Redesigning a minibinder against a DUF2147 protein

The target was a DUF2147 domain-containing protein from Aurantimonadaceae: MLRSSLAALCLLSLGAGSALAEEPILGQWRSPGGRIVEVKDCGGQFCATVLTGQHKGKSVGTLSGKGGEYRGTVTDPRDDRDYAGTAKVEGSRLVLEGCALKVFCRKQSWTRA

The starting design was an 83-residue minibinder: NNMSAAERRKKLEKLLRKLIRRLAKKYGEDAKDIMGRKKFFSQAVERLDKFLKMNGIDVDNVSEKTQDKLIDAIYFFLYGFDQ

Folding the sequences together gives this model.
Amino acid sequence: MLRSSLAALCLLSLGAGSALAEEPILGQWRSPGGRIVEVKDCGGQFCATVLTGQHKGKSVGTLSGKGGEYRGTVTDPRDDRDYAGTAKVEGSRLVLEGCALKVFCRKQSWTRA
Amino acid sequence: NNMSAAERRKKLEKLLRKLIRRLAKKYGEDAKDIMGRKKFFSQAVERLDKFLKMNGIDVDNVSEKTQDKLIDAIYFFLYGFDQ
């Protein structure tokens, strides 16, 4: 008499997927002048706060977007003026652009800290 | 009404020098140093021209309120975000 022991096969547990990937704008960034800015998720947007230097603790932007392309408001912490802004993550660089009066535009590149 | 491009450029440069002197006083900058930045000056003239045309503003009749806005915008254009 052969008794077939059916080994209870554990069902394949497929790992929970990729939906947990973080947005590339998140984390710490170094400005050309060496200031560190942290970008965090803030209620579905991305909020930038100065971590170092004389403006430590100031909010310097609020952006929305996904997949490395973002837009919103950037703030100069020296005078608290707001500008329309965009940000693009290109590898380890964050390319920012802000415009005053629509036509006076500046770009900066920050590096991941 | 029939201002030449060269005459308009000259007026824009005169206006920009006035605005640079005012922003230098407001922000504690050196106006001569800013004016000596040739690439910046040329670019700022072009942006000033675009702003005036987009808003229908006569280069010879720019209000004090508009000049106040331009001063802050040109200061941003000079230094960008906080360094």

The site combined a hydrophobic stretch of the target, Ala100 to Phe104, with neighbouring strands and loops carrying Tyr83, Arg35, Arg78, Arg81 and Arg106. The binder approached it mainly through helices 3 and 4 and its C-terminal loop. All structures and binding effects described here were computed, not measured.

1. The first round made Asp72→Gln/Asp82→Gly. Asp72, in helix 4, had formed a salt bridge with target Arg81, while Asp82, in the terminal loop, paired with target Arg35 and Arg78 but lay near target Asp76. Predicted binding was improved, and both replacements were kept. Gln72 still rested against the target's Arg81, and Gly82 only grazed its Arg78. Relief of the repulsion between aspartates may have outweighed the lost salt bridges.

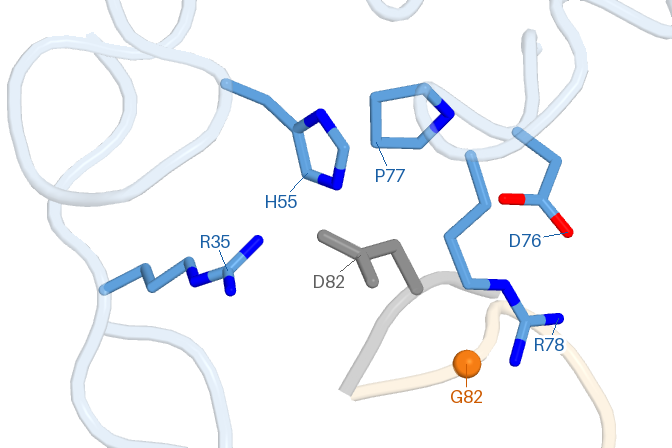
Asp82→Gly, with the old side chain in gray, the new residue in orange, and target residues including Arg35, Asp76 and Arg78 in blue. In every panel, a dashed line is a polar contact in that particular model; a bond that most other predictions lack is treated as absent in the text.

2. Leu70→Asn/Ala73→Leu altered helix 4, where both residues had touched target Leu101 and Phe104, and Ala73 also target Ala100. The design ranked far lower than the running best. It could not be placed reliably on the target; lost hydrophobic packing at 70 and crowding at 73 were both plausible causes.

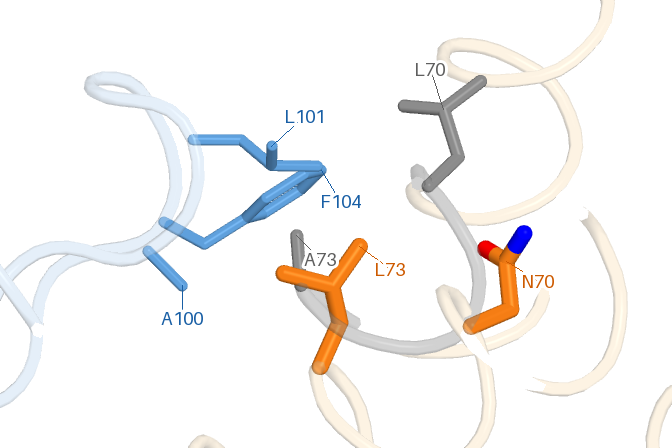
Leu70→Asn/Ala73→Leu beside target Ala100, Leu101 and Phe104.

3. Next came Lys50→Tyr/Phe76→Asp/Leu78→Met. Lys50 had leaned on target Val103, Phe76 had covered target Tyr83, Gly98 to Ala100 and Arg106, and Leu78 had brushed that arginine. The variant was predicted to bind far worse. Tyr50 and Met78 kept their predecessors' contacts, whereas the binder's new Asp76 paired with target Arg81 and hydrogen-bonded to target Tyr83. These polar contacts probably could not replace the ring's broad packing.

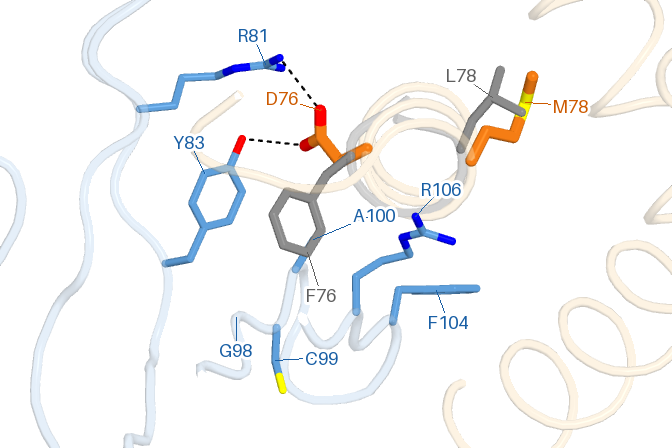
Phe76→Asp/Leu78→Met with target residues including Arg81, Tyr83 and Arg106.

4. Leu23→Ala/Gly82→Lys changed a helix 1 residue with no lasting target contact and the glycine near target Arg78. Predicted binding was reduced. Ala23 stayed off the interface, and Lys82 merely skimmed target Gln108. The contacts explained little, though the smaller Ala23 may have loosened the binder's fold.

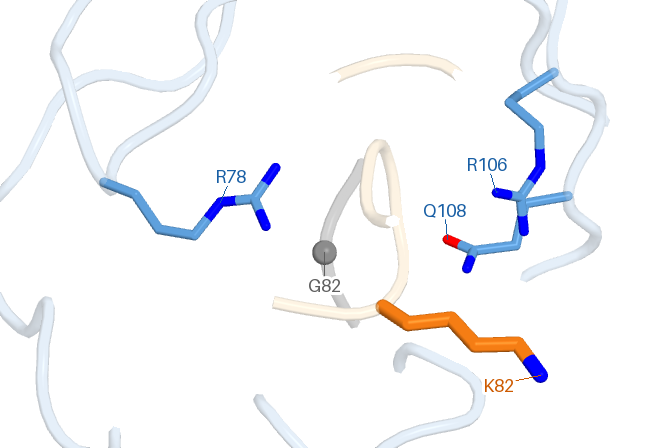
Gly82→Lys with target Arg78, Arg106 and Gln108.

5. Before Phe51→Leu/Phe76→Tyr/Phe81→Tyr, Phe51 had touched target Leu101, Phe76 the patch around target Tyr83, and Phe81 target Val74, Glu97, Gly98 and Gln108. This combination underperformed in silico. Leu51 added target Val103 and Tyr76 hydrogen-bonded to the backbone of target Gly98, but Tyr81 retained only target Val74. That loss of loop packing was a possible cause, although no replacement was isolated.

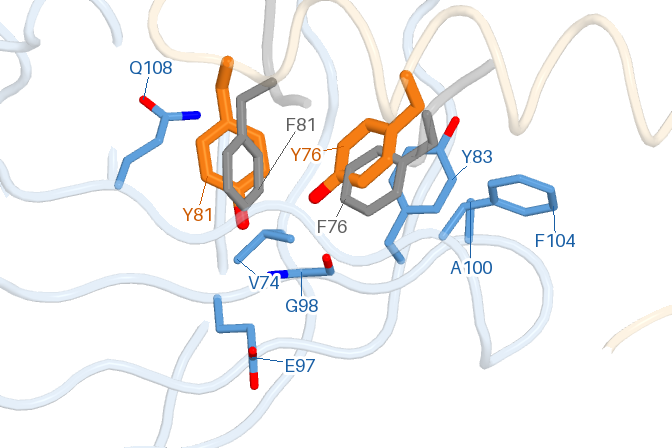
Phe76→Tyr/Phe81→Tyr among target residues including Val74, Tyr83 and Gly98.

6. Lys69→Glu/Ala73→Leu replaced a helix 4 lysine lying on target Leu101 and the alanine facing target Ala100, Leu101 and Phe104. The pair was expected to reduce affinity sharply, and no dependable binding geometry emerged. Leu73 was shared with round 2, suggesting too little room there for a bulky side chain.

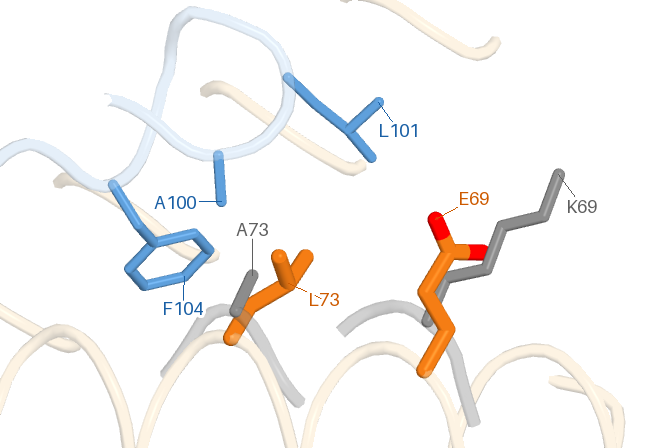
Lys69→Glu/Ala73→Leu with target Ala100, Leu101 and Phe104.

7. Phe51→Trp/Gln72→Asp/Gln83→Leu followed. Phe51 had contacted target Leu101 and Gln72 target Arg81, while the terminal Gln83 hardly reached target Ser31, Gly33 and Arg35. The design ranked higher and became the running best. Trp51 spanned target Leu101 and Val103, and Asp72 regained its salt bridge. Leu83 settled against target Val60, Pro77 and Trp110, its backbone hydrogen-bonding to target Gly33 and Gln108. This hydrophobic anchoring of the tail plausibly contributed.

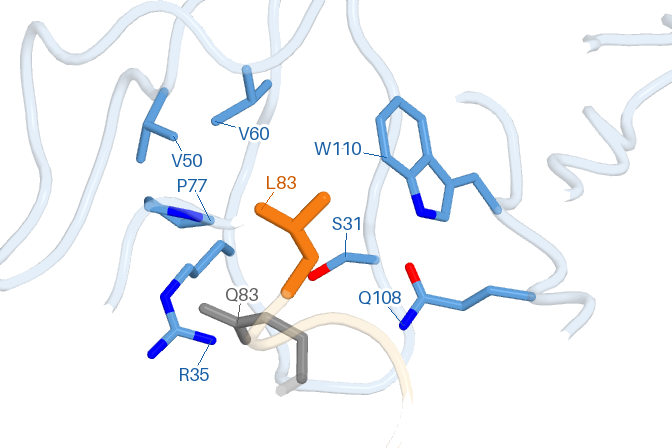
Gln83→Leu amid target residues including Val60, Pro77 and Trp110.

8. Tyr79→Gly removed a loop side chain that had scarcely met target Arg106. The variant was predicted to bind better and was carried forward. Gly79 made only glancing contacts, but binder Tyr75 now packed against target Arg78 and hydrogen-bonded to it, while binder Phe76 gained target Asp76. Glycine's backbone freedom probably let the end of helix 4 seat more comfortably.

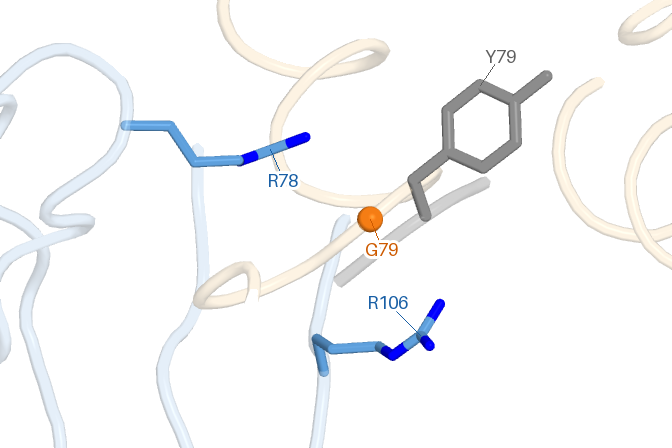
Tyr79→Gly near target Arg78 and Arg106.

9. Gly79→Asp/Gly80→Asp put carboxylates into the same loop, where Gly79 had grazed target Arg78 and Arg106 and the Gly80 backbone had bonded to target Arg78. Predicted binding was greatly reduced. Binder Asp79 formed a salt bridge with that arginine, but Asp80 lost the backbone bond and lay against target Gln108. The turn may have needed glycine's flexibility more than complementary charge.

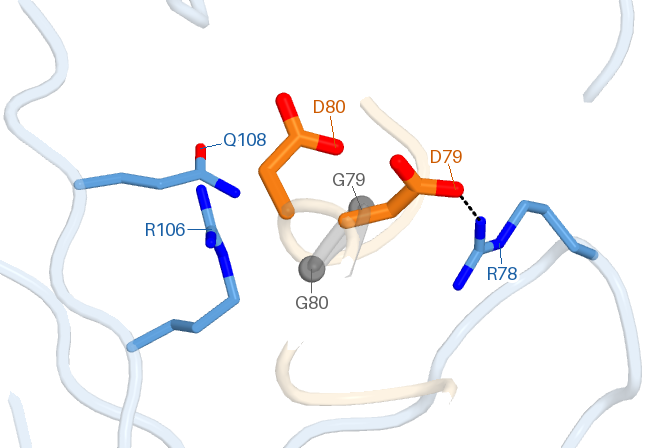
Gly79→Asp/Gly80→Asp with target Arg78, Arg106 and Gln108.

10. Trp51→Phe reverted the helix 3 residue covering target Leu101 and Val103. Predicted binding was essentially unchanged, so Trp51 stayed. Phe51 reached only target Leu101, which binder Lys69 and Leu70 now also touched. The gain in round 7 therefore probably owed little to tryptophan.

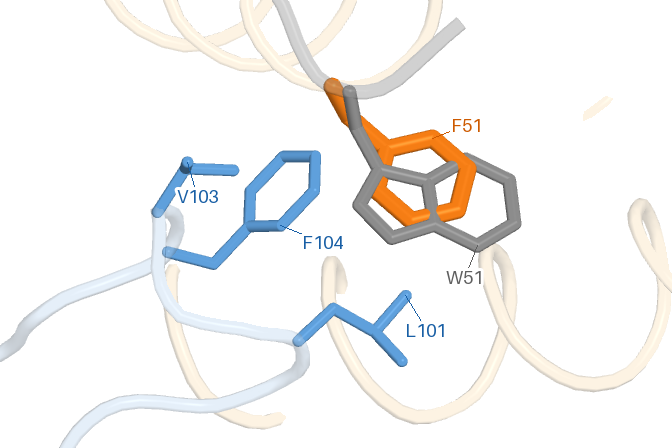
Trp51→Phe beside target Leu101, Val103 and Phe104.

11. Ala73→Tyr/Leu83→Arg replaced the alanine against the target's hydrophobic stretch and the leucine then resting on target Arg35, Val50, Val60 and Pro77. The result ranked far lower. Tyr73 reached target Tyr83 but lost target Phe104, and Arg83 found no stable partner. Crowding under the helix and release of the tail could each have been responsible.

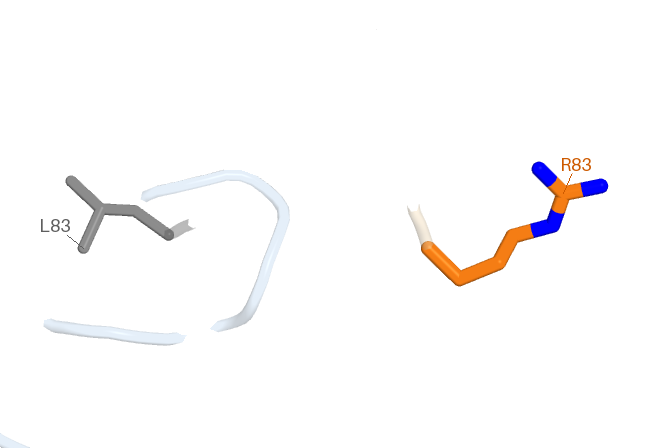
Leu83→Arg, with the old binder laid onto the new pose and no target residue near enough to draw.

12. Leu78→Phe changed the end of helix 4, whose backbone had hydrogen-bonded to target Arg106. It ranked about level with the running best, and leucine was retained. Phe78 made the same backbone bond, which suggested that the side chain mattered little.

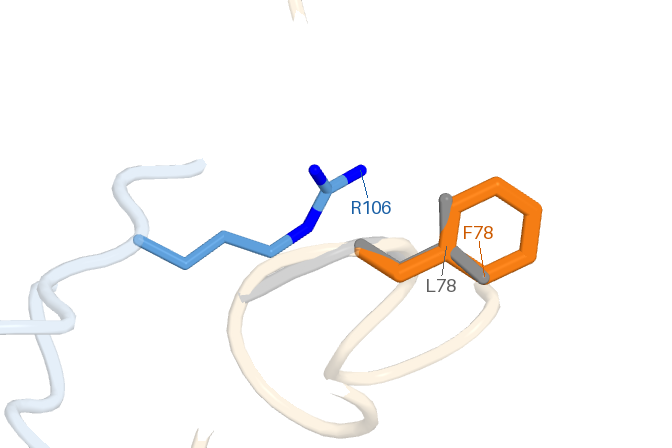
Leu78→Phe next to target Arg106.

13. Phe76→Asn exchanged the ring lying across target Asp76, Tyr83, Gly98, Ala100 and Arg106 for a small amide. This replacement alone was expected to reduce affinity severely. Asn76 hydrogen-bonded to target Asp76, Asp79 and Tyr83 but left the rest of the patch uncovered. As in round 3, polar bonds seemed a poor substitute for aromatic packing.

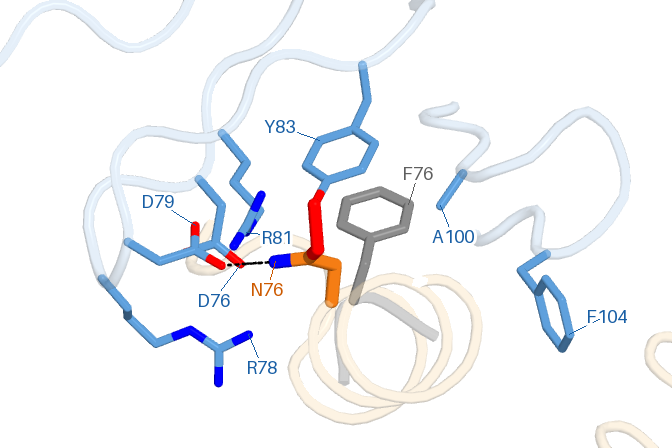
Phe76→Asn with target residues including Asp76, Asp79 and Tyr83.

14. In helix 3, Arg47→Trp/Lys50→Trp replaced residues that had lain on target Val103, with Arg47 also on target Phe104. The design underperformed badly in silico. Trp47 kept that packing and bonded to the backbone of target Val103, but Trp50 lost contact, and binder Phe76 left target Asp76 and Arg106. The bulky rings may have shifted the wider interface.

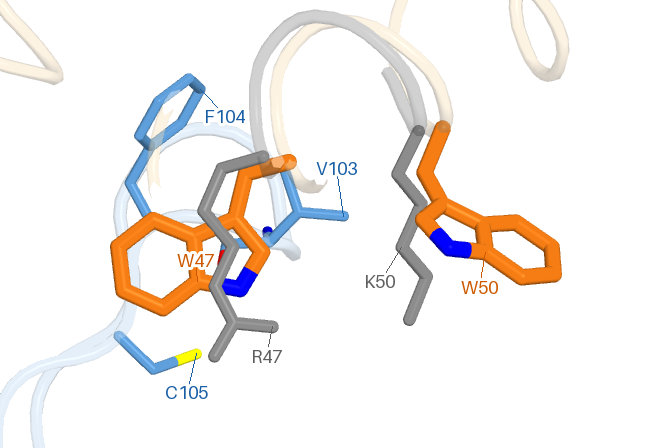
Arg47→Trp/Lys50→Trp with target Val103, Phe104 and Cys105.

15. Phe76→Val put a small, branched hydrophobe where the ring had stretched from target Asp76 to Arg106. It was predicted to bind much worse. Val76 touched only target Tyr83 and Ala100, implying that hydrophobicity was insufficient without phenylalanine's reach and flat face.

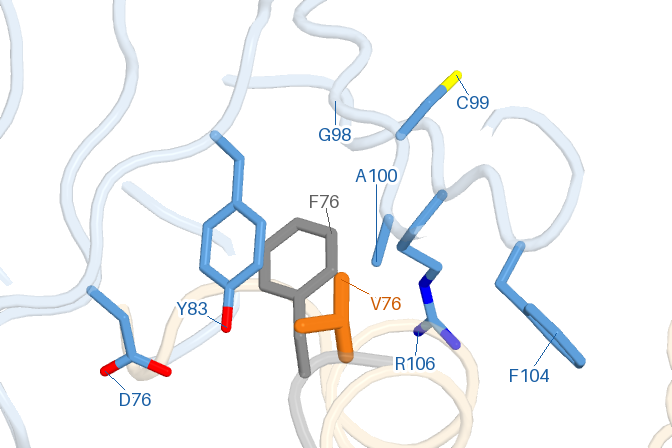
Phe76→Val with target residues including Tyr83, Gly98 and Ala100.

16. Asp72→Arg/Phe77→Glu changed the binder's partner for target Arg81 and a ring that had rested on target Phe104 and Cys105. The variant ranked far below the running best. Arg72 now faced a like charge, while Glu77 kept only target Phe104 and lost the backbone bond to target Arg106. Repulsion and a carboxylate on a nonpolar surface were both likely penalties.

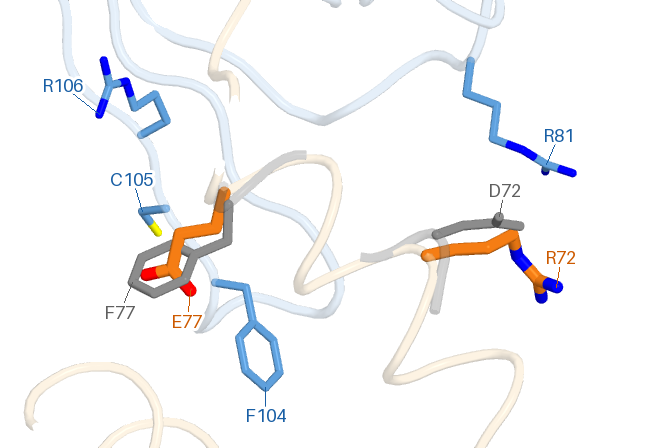
Asp72→Arg/Phe77→Glu with target Arg81, Phe104, Cys105 and Arg106.

The overall best design came from round 8 and carried Phe51→Trp/Tyr79→Gly/Asp82→Gly/Gln83→Leu. It had a confidently modelled interface and was predicted to bind far better than the start: NNMSAAERRKKLEKLLRKLIRRLAKKYGEDAKDIMGRKKFFSQAVERLDKWLKMNGIDVDNVSEKTQDKLIDAIYFFLGGFGL

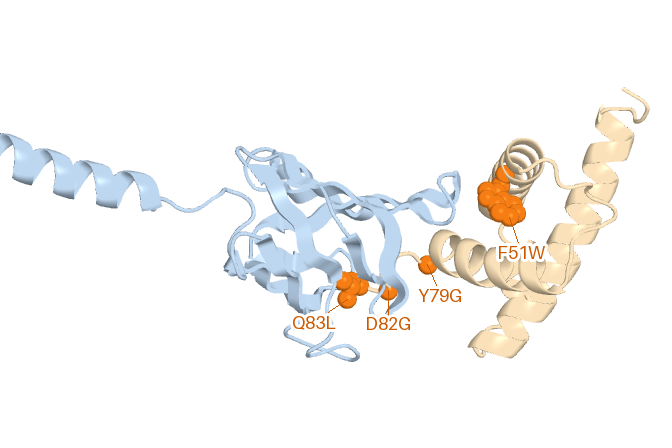
The final complex, with the target pale blue, the binder pale orange, and side chains differing from the start as orange spheres.

Against this target, the predictions favored a closely fitting hydrophobic face on binder helix 4. The clearest preference was phenylalanine at 76, where smaller residues, polar or not, fared poorly. Combined replacements also pointed to a small Ala73 flanked by Leu70 and Phe77, with aspartate or glutamine rather than arginine at 72. In the binder's tail, they favored glycine at 79 and probably at 80 and 82, along with Phe81 and a hydrophobic Leu83. Position 51 accepted phenylalanine or tryptophan, and 78 leucine or phenylalanine. They argued against bulk at 73, paired tryptophans at 47 and 50, and charged side chains in the tail, even where these offered a salt bridge.